# Editing a Minibinder Against Ribosomal Protein uL13

The target was large ribosomal subunit protein uL13 from Coxiella burnetii: MATYMANAKTVSPRWLLVNAEGKTLGRLASRIAAILRGKHKAEFTPHVDAGDFVVVINVDKLKVTGNKTQDKQYHHHSGYPGGLKTINFADLQAKKPQRILELAIKGMLPKGPLGRQLYRKLKIYAGDQHPHQAQQPELIDL

The starting design was a two-helix minibinder of 67 residues: GEAKEEIQAIYDTFAEEMAEEEEEQLEEVAEEGGPDAEERRAEIIENFAESFENMQEFYEEELEEAD

Backbone model:
Amino acid sequence: MATYMANAKTVSPRWLLVNAEGKTLGRLASRIAAILRGKHKAEFTPHVDAGDFVVVINVDKLKVTGNKTQDKQYHHHSGYPGGLKTINFADLQAKKPQRILELAIKGMLPKGPLGRQLYRKLKIYAGDQHPHQAQQPELIDL
Amino acid sequence: GEAKEEIQAIYDTFAEEMAEEEEEQLEEVAEEGGPDAEERRAEIIENFAESFENMQEFYEEELEEAD
Repeated sequence: MATYMANAKTVSPRWLLVNAEGKTLGRLASRIAAILRGKHKAEFTPHVDAGDFVVVINVDKLKVTGNKTQDKQYHHHSGYPGGLKTINFADLQAKKPQRILELAIKGMLPKGPLGRQLYRKLKIYAGDQHPHQAQQPELIDL
Repeated sequence: GEAKEEIQAIYDTFAEEMAEEEEEQLEEVAEEGGPDAEERRAEIIENFAESFENMQEFYEEELEEAD
């Protein structure tokens, strides 16, 4: 159906559903950012907008790895004294689950208007409910 | 302050997990192989290098404003 492609670009952006339960922060954030940026497509098609919206649920059930961070003194990525790493990531995740994922994904997006546009397509929710039922987001496994 | 410590903890955890995710994606490409494996590998490396730069700059700004 050749004419279908011309119509679909304006009326049915893709909505994806991601269940954060059991995923680590780095895995989830990097894969969501790639989806938002459209990195799986060639840059030679700048007029093709993926238009994907990403709904993330159960962010409060993100896999916790904070205690192990205290045992891993990894290199120069942080550039600060190791004593500051004693904050328990699990407690922070329990207090501010949406904020953690928000900061991680925003940090991976481009700066400026493009990044803000991409971030607007991201909807993060701590529980298993979201207000986008009418959009029928498609569950994907990251 | 407390806000600054929280932001630093998020950055440290995220940077570590991002490095682990990059390694996992590189291993996956190596195992799958195929005619475009080298191109896919190079793209992963570039994407994560870009992401680390953006992340570092973003979190430096967040840390400065957390006071």

The site on the target combined hydrophobic residues, including L25, F89, L92, L103 and M108, with basic ones such as R27, R31, K96 and K111. All structures and outcomes were computed rather than measured, with each edit judged by how a structure prediction model rated the interface. Each step was compared with the current lead, the best design up to that point.

## Step 1: E43R

E43R, in helix 2, was predicted to be harmless. It reversed a charge, but neither version of the binder could be placed reliably on the target, and the starting design remained the current lead.

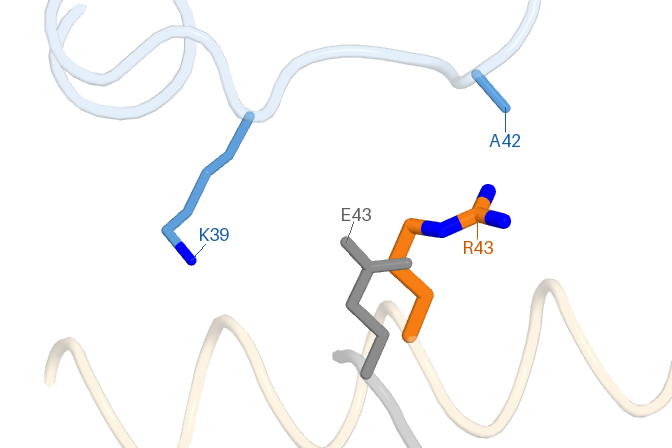
E43R is shown with target K39 and A42, with the old side chain gray, the new one orange and target residues blue. Throughout, dashed lines are the polar contacts of just the one model drawn; the text counts only contacts that most of the models share.

## Step 2: E21M

With E21M, in helix 1, the design was about as likely to bind, by the model. Trading an acid for a flexible hydrophobic side chain left the pose uncertain, and the edit was dropped.

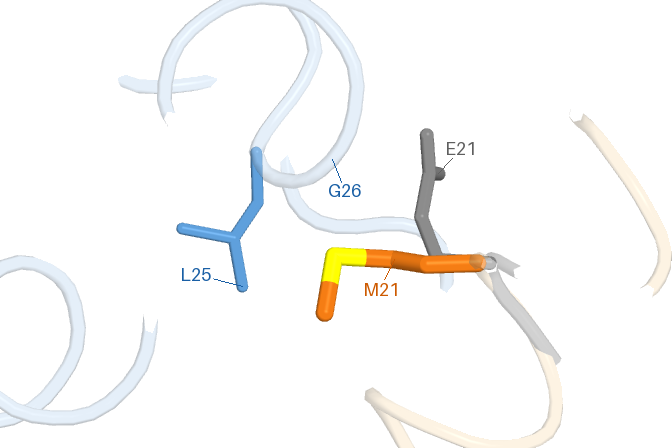
E21M appears with target L25 and G26, the old binder laid onto the new pose.

## Step 3: E57G + D67Q

E57G + D67Q made little difference to predicted binding. The pair removed acids from helix 2 and the binder's terminal loop, but gave no dependable pose to interpret. Neither was kept.

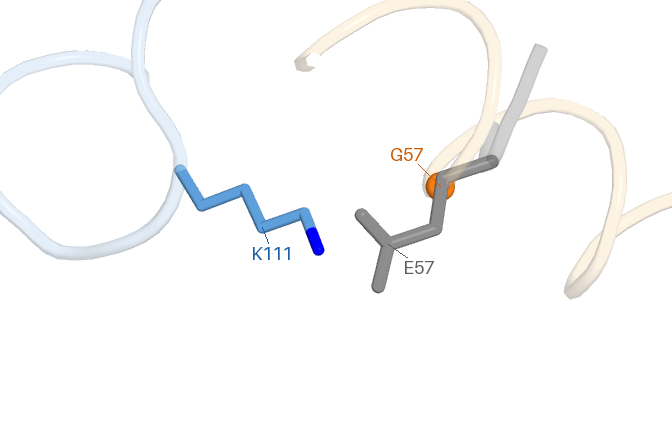
E57G is shown with target K111.

## Step 4: Q8L + N47Q

Q8L + N47Q was predicted to be slightly helpful, and this design became the current lead. A pose now emerged in which L8, in helix 1, rested against target L84, while Q47, in helix 2, grazed target R37. The leucine pairing may have helped settle the binder, although neither edit was tested alone.

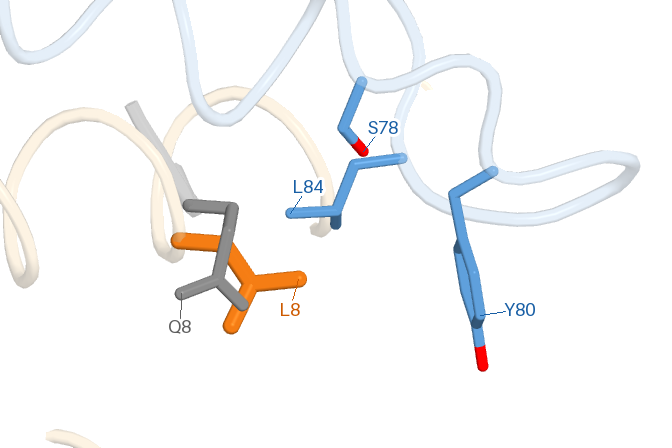
Q8L is shown with target S78, Y80 and L84.

## Step 5: G1S + A9L

The model rated G1S + A9L as harmless. Binder position 1, in a loop, made no lasting contact either way. In helix 1, A9 had touched target I87, and the larger leucine also reached target K85 and N88. The pose shifted, and binder E5 gained hydrogen bonds to target T86. These extra contacts brought no advantage, so the current lead stood.

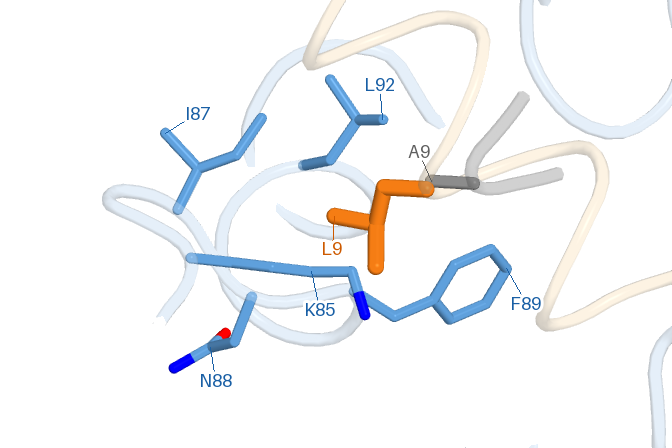
A9L appears with target K85, I87, N88, F89 and L92.

## Step 6: N54V + E62I

N54V + E62I, both in helix 2, was predicted to weaken binding and was discarded. N54 had brushed the target stretch from G107 to P110, and E62 had lightly touched target L103. With both polar side chains made branched and hydrophobic, the pose became uncertain. Either edit could have been responsible.

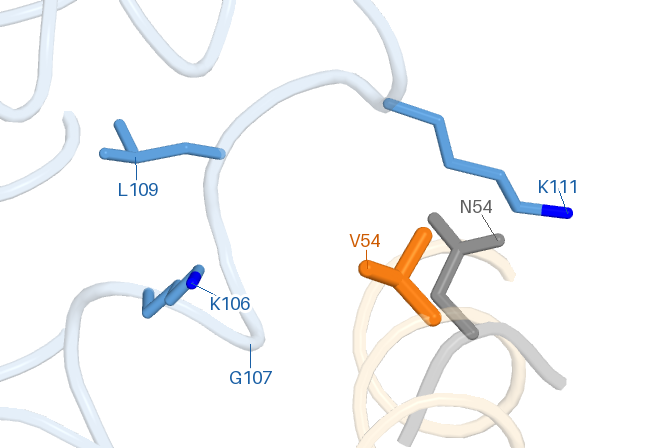
N54V is shown with target K106, G107, L109 and K111, the old binder laid onto the new pose.

## Step 7: E43L + N54M

By the model, E43L + N54M made the design less likely to bind. Of these helix 2 residues, E43 had lacked a steady partner, whereas N54 had bordered target M108 and its neighbors. That made N54M the likelier reason the pose lost definition, without proving it. Both edits were dropped.

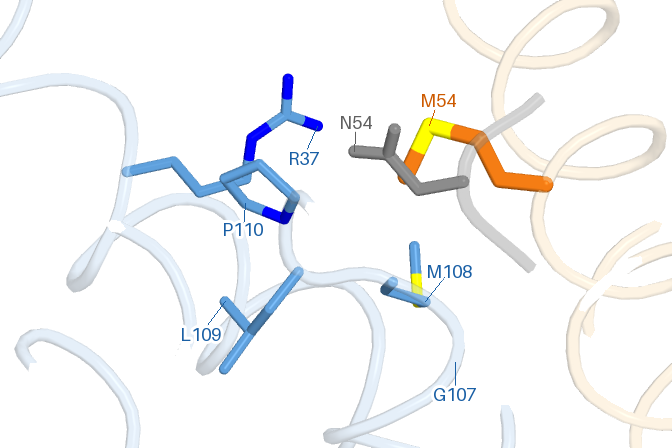
N54M appears with target R37 and G107 through P110.

## Step 8: A15T + E21L

A15T + E21L, in helix 1, was predicted to be roughly neutral and was not kept. A15 had made no consistent contact, while E21 had lain against target G26 and R27 and formed a salt bridge with target R31. Leucine could not supply that charge, and the pose became unreliable, so the contacts did not explain the level outcome.

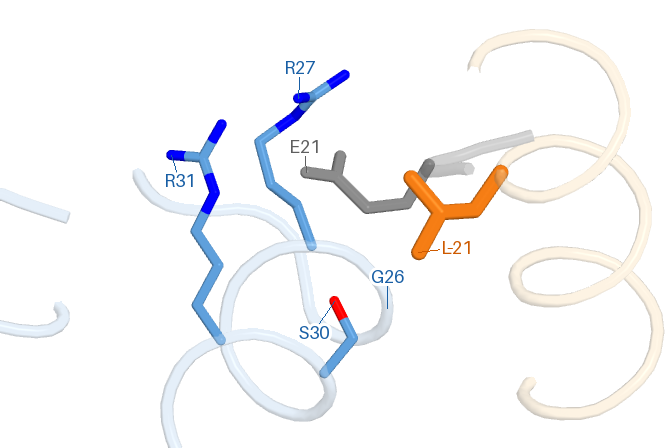
E21L is shown with target G26, R27, S30 and R31.

## Step 9: N54T

On its own, N54T was predicted to be harmful and was rejected. The light contact with target G107 through P110 gave way to an uncertain pose, as in the valine and methionine variants. Since threonine is polar, polarity alone seemed insufficient here. The feature all three replacements lacked was asparagine's amide, which can both donate and accept hydrogen bonds.

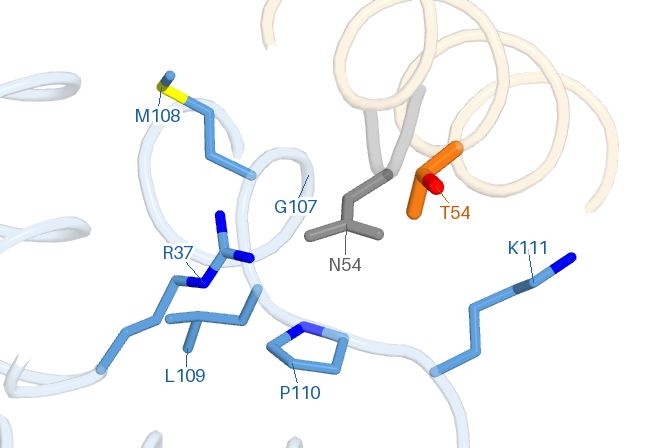
N54T appears with target R37 and G107 through K111.

## Step 10: F14L

F14L was predicted to strengthen binding greatly and was carried into the current lead. From helix 1, phenylalanine had pressed against target L25, G26, A29, A104 and M108, while leucine kept only L25 and A104.

Elsewhere, binder E21 gained a salt bridge to target R27, binder E50 gained one to target K39, and binder N54 settled against target M108, although binder E28 lost its bridge to target R31. The rigid ring may have been too bulky for this hydrophobic patch, with the smaller leucine letting both helices seat better.

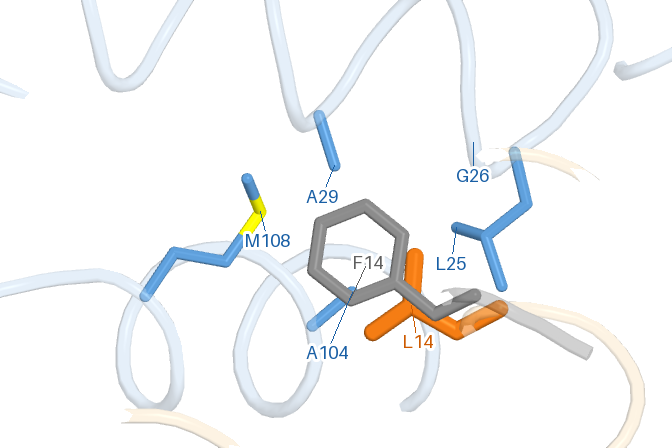
F14L is shown with target L25, G26, A29, A104 and M108.

## Step 11: A3E + E21L

A3E + E21L, in helix 1, left the design far less likely to bind, by the model, and was discarded. A3 had no steady partner, but E21 now formed salt bridges with both target R27 and R31. Losing them probably explained why no reliable pose remained. Removing this acid had cost little in steps 2 and 8, perhaps because those designs had less of an interface to lose.

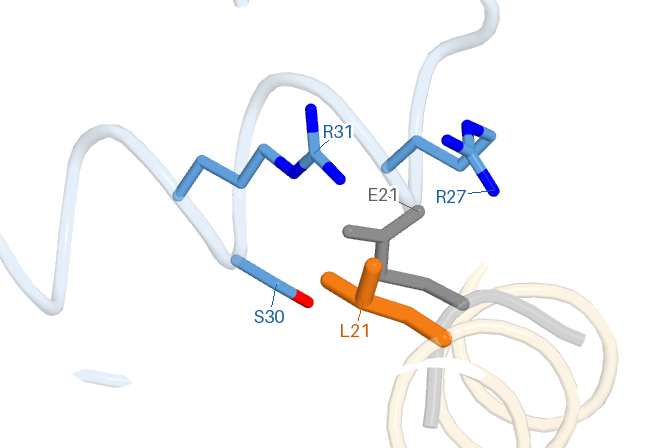
E21L appears with target R27, S30 and R31.

## Step 12: A9L + Q56R

Predicted binding was essentially unchanged by A9L + Q56R. A9 had skimmed target I87, F89 and L92, whereas leucine lay against target T69, K72, I87 and N88, and binder E5 gained a salt bridge to target K85. Position 56, in helix 2, had no stable contact either way. Enlarging residue 9 again offered no evident benefit, and the pair was dropped.

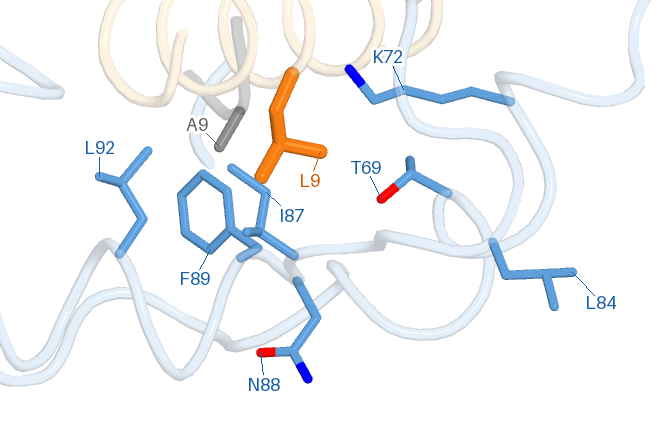
A9L is shown with target residues including T69, K72, I87 and N88.

## Step 13: E6I + Q56Y

E6I + Q56Y was predicted to be harmless but was not adopted. In helix 1, E6 had touched target L92 and formed a salt bridge with target K96. Isoleucine kept L92 and reached target I100 and L103, while binder Y56 found no steady partner. As the pose shifted, binder E2 took over the bridge to target K96, so gains may have balanced losses.

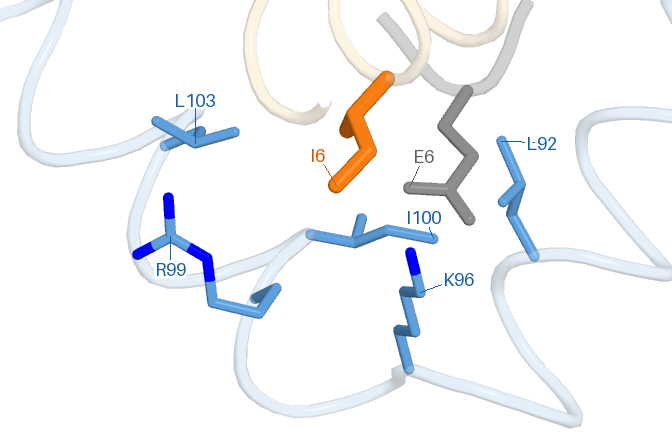
E6I appears with target L92, K96, R99, I100 and L103.

## Step 14: N54Q

The model found N54Q about neutral, and the current lead stayed. N54 had hydrogen-bonded to the backbone of target M108, whereas glutamine made only glancing contacts in that region. The pose shifted, with binder E6 gaining a salt bridge to target R99 and binder E50 losing its bridge to target K39. The tolerance fitted a preference for an amide, though the other replacements had been tested on an earlier design.

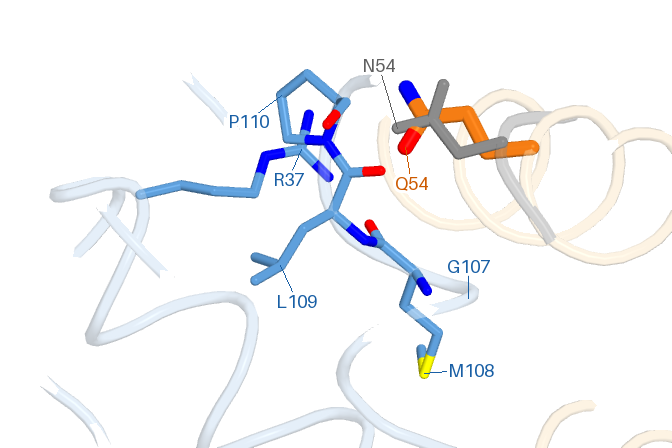
N54Q is shown with target R37 and G107 through P110.

## Step 15: E16L + E17P

E16L + E17P was predicted to weaken binding severely and was rejected. E16 had made no lasting contact, but E17 had hydrogen-bonded to the backbone of target L25 and G26. Afterward the binder could not be placed with confidence. Proline was the likelier cause, since it cannot make those bonds and, lacking a backbone NH, would tend to disrupt helix 1.

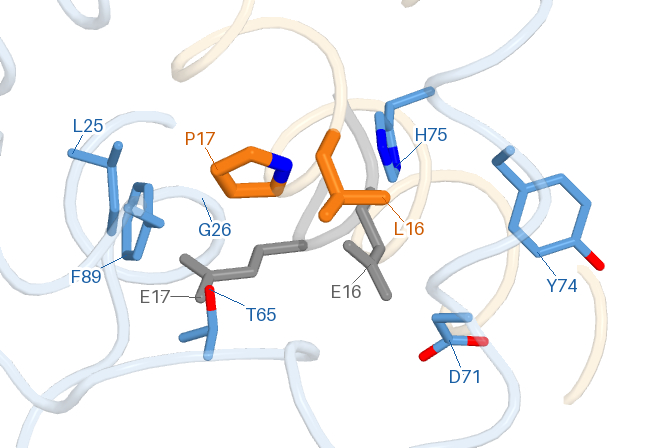
E16L and E17P appear with target residues including L25, G26, Y74 and F89.

## Step 16: E16Q + Y59F

With E16Q + Y59F, the design was far more likely to bind, by the model, and became the current lead. In helix 1, Q16 lightly touched target K72 and Y74, where glutamate had lacked a steady contact. In helix 2, Y59 had hydrogen-bonded to the backbone of target L103, while phenylalanine, lacking the hydroxyl, only brushed target L103 and G107. These modest contacts did not explain so large a gain.

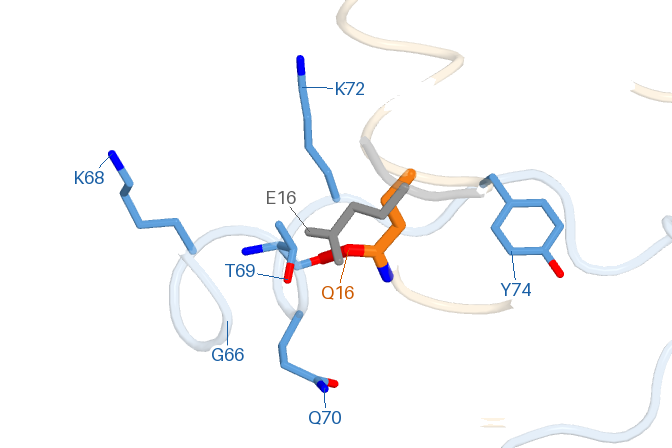
E16Q is shown with target residues including K68, K72 and Y74.

## Step 17: I45R + E57G

I45R + E57G, in helix 2, was predicted to have little effect and was not kept. Position 45 had no consistent partner, and position 57 only grazed target K111 before and after. Contacts elsewhere were both gained and lost. Both positions appeared peripheral, which could explain their tolerance of such different chemistry.

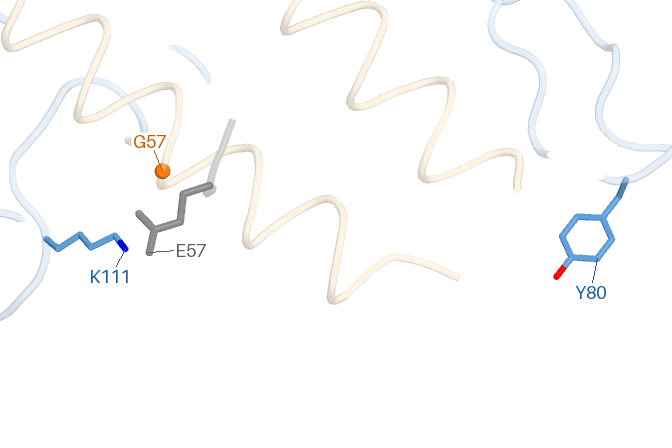
E57G appears with target Y80 and K111.

## Step 18: Q16E

The reversal Q16E was predicted to be harmless. Glutamate exchanged light contacts with target K72 and Y74 for a hydrogen bond to target N67. The current lead retained Q16, but this variant isolated Y59F as the main source of the gain in step 16. A nonpolar ring may have suited the surface near target L103 better than one bearing a hydroxyl.

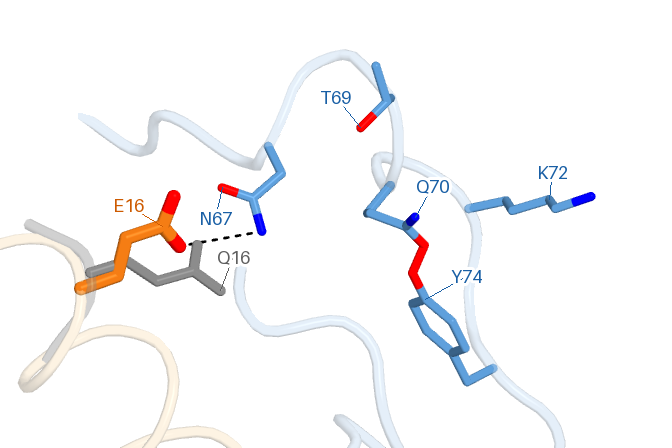
Q16E is shown with target N67, T69, Q70, K72 and Y74.

## Step 19: F58Y

F58Y, in helix 2, was predicted to be very harmful and was discarded. Both rings lay against target L103, K106 and G107, so the local contacts did not explain the loss. Other contacts rearranged, with binder E6 losing its salt bridge to target K96 and binder F48 leaving target S30. The added hydroxyl may have been costly to bury or may have nudged the helices.

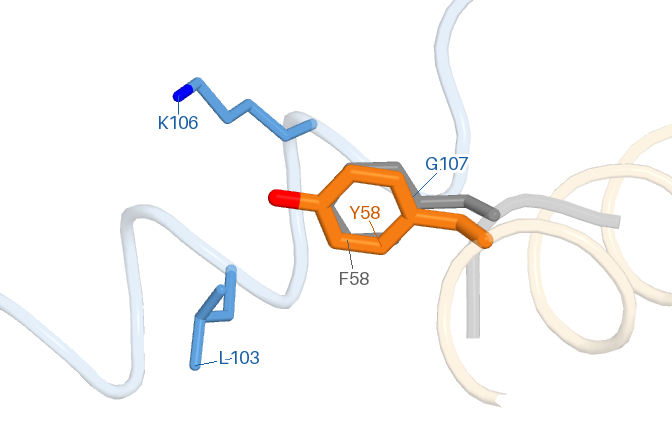
F58Y appears with target L103, K106 and G107.

## The final design and what the target wants

The best design carried Q8L + F14L + E16Q + N47Q + Y59F. It had a confidently modelled interface and was predicted to be far more likely to bind than the start.

Its sequence was: GEAKEEILAIYDTLAQEMAEEEEEQLEEVAEEGGPDAEERRAEIIEQFAESFENMQEFFEEELEEAD

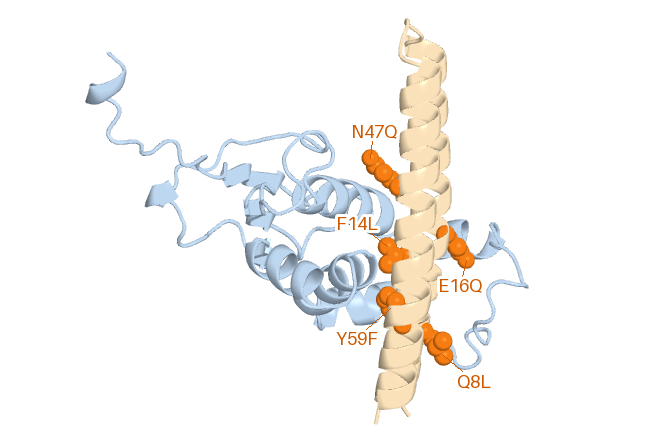
The final complex is shown with the target pale blue, the binder pale orange and side chains that differ from the start as orange spheres.

The predictions favored a hydrophobic center with carefully sized side chains. Binder L14 met target L25 and A104, binder I10 met target L92 and I100, binder M18 met target M108, and binder F58 lay across target L103, K106 and G107. The clearest preferences were leucine over phenylalanine at position 14, and phenylalanine over tyrosine at 58 and 59. Positions 10 and 18 were never varied.

Around that center, the model favored polar partners for the target's backbone and charges: glutamate at binder position 17 for the backbone of target L25 and G26, glutamate at 21 for target R27 and R31, and an amide at 54 beside target M108. Extra bulk at binder position 9 brought no evident benefit. The predictions argued against tyrosine at 58 and threonine at 54 and, less certainly because the edits were paired, against proline at 17 and hydrophobic replacements at 21 or 54.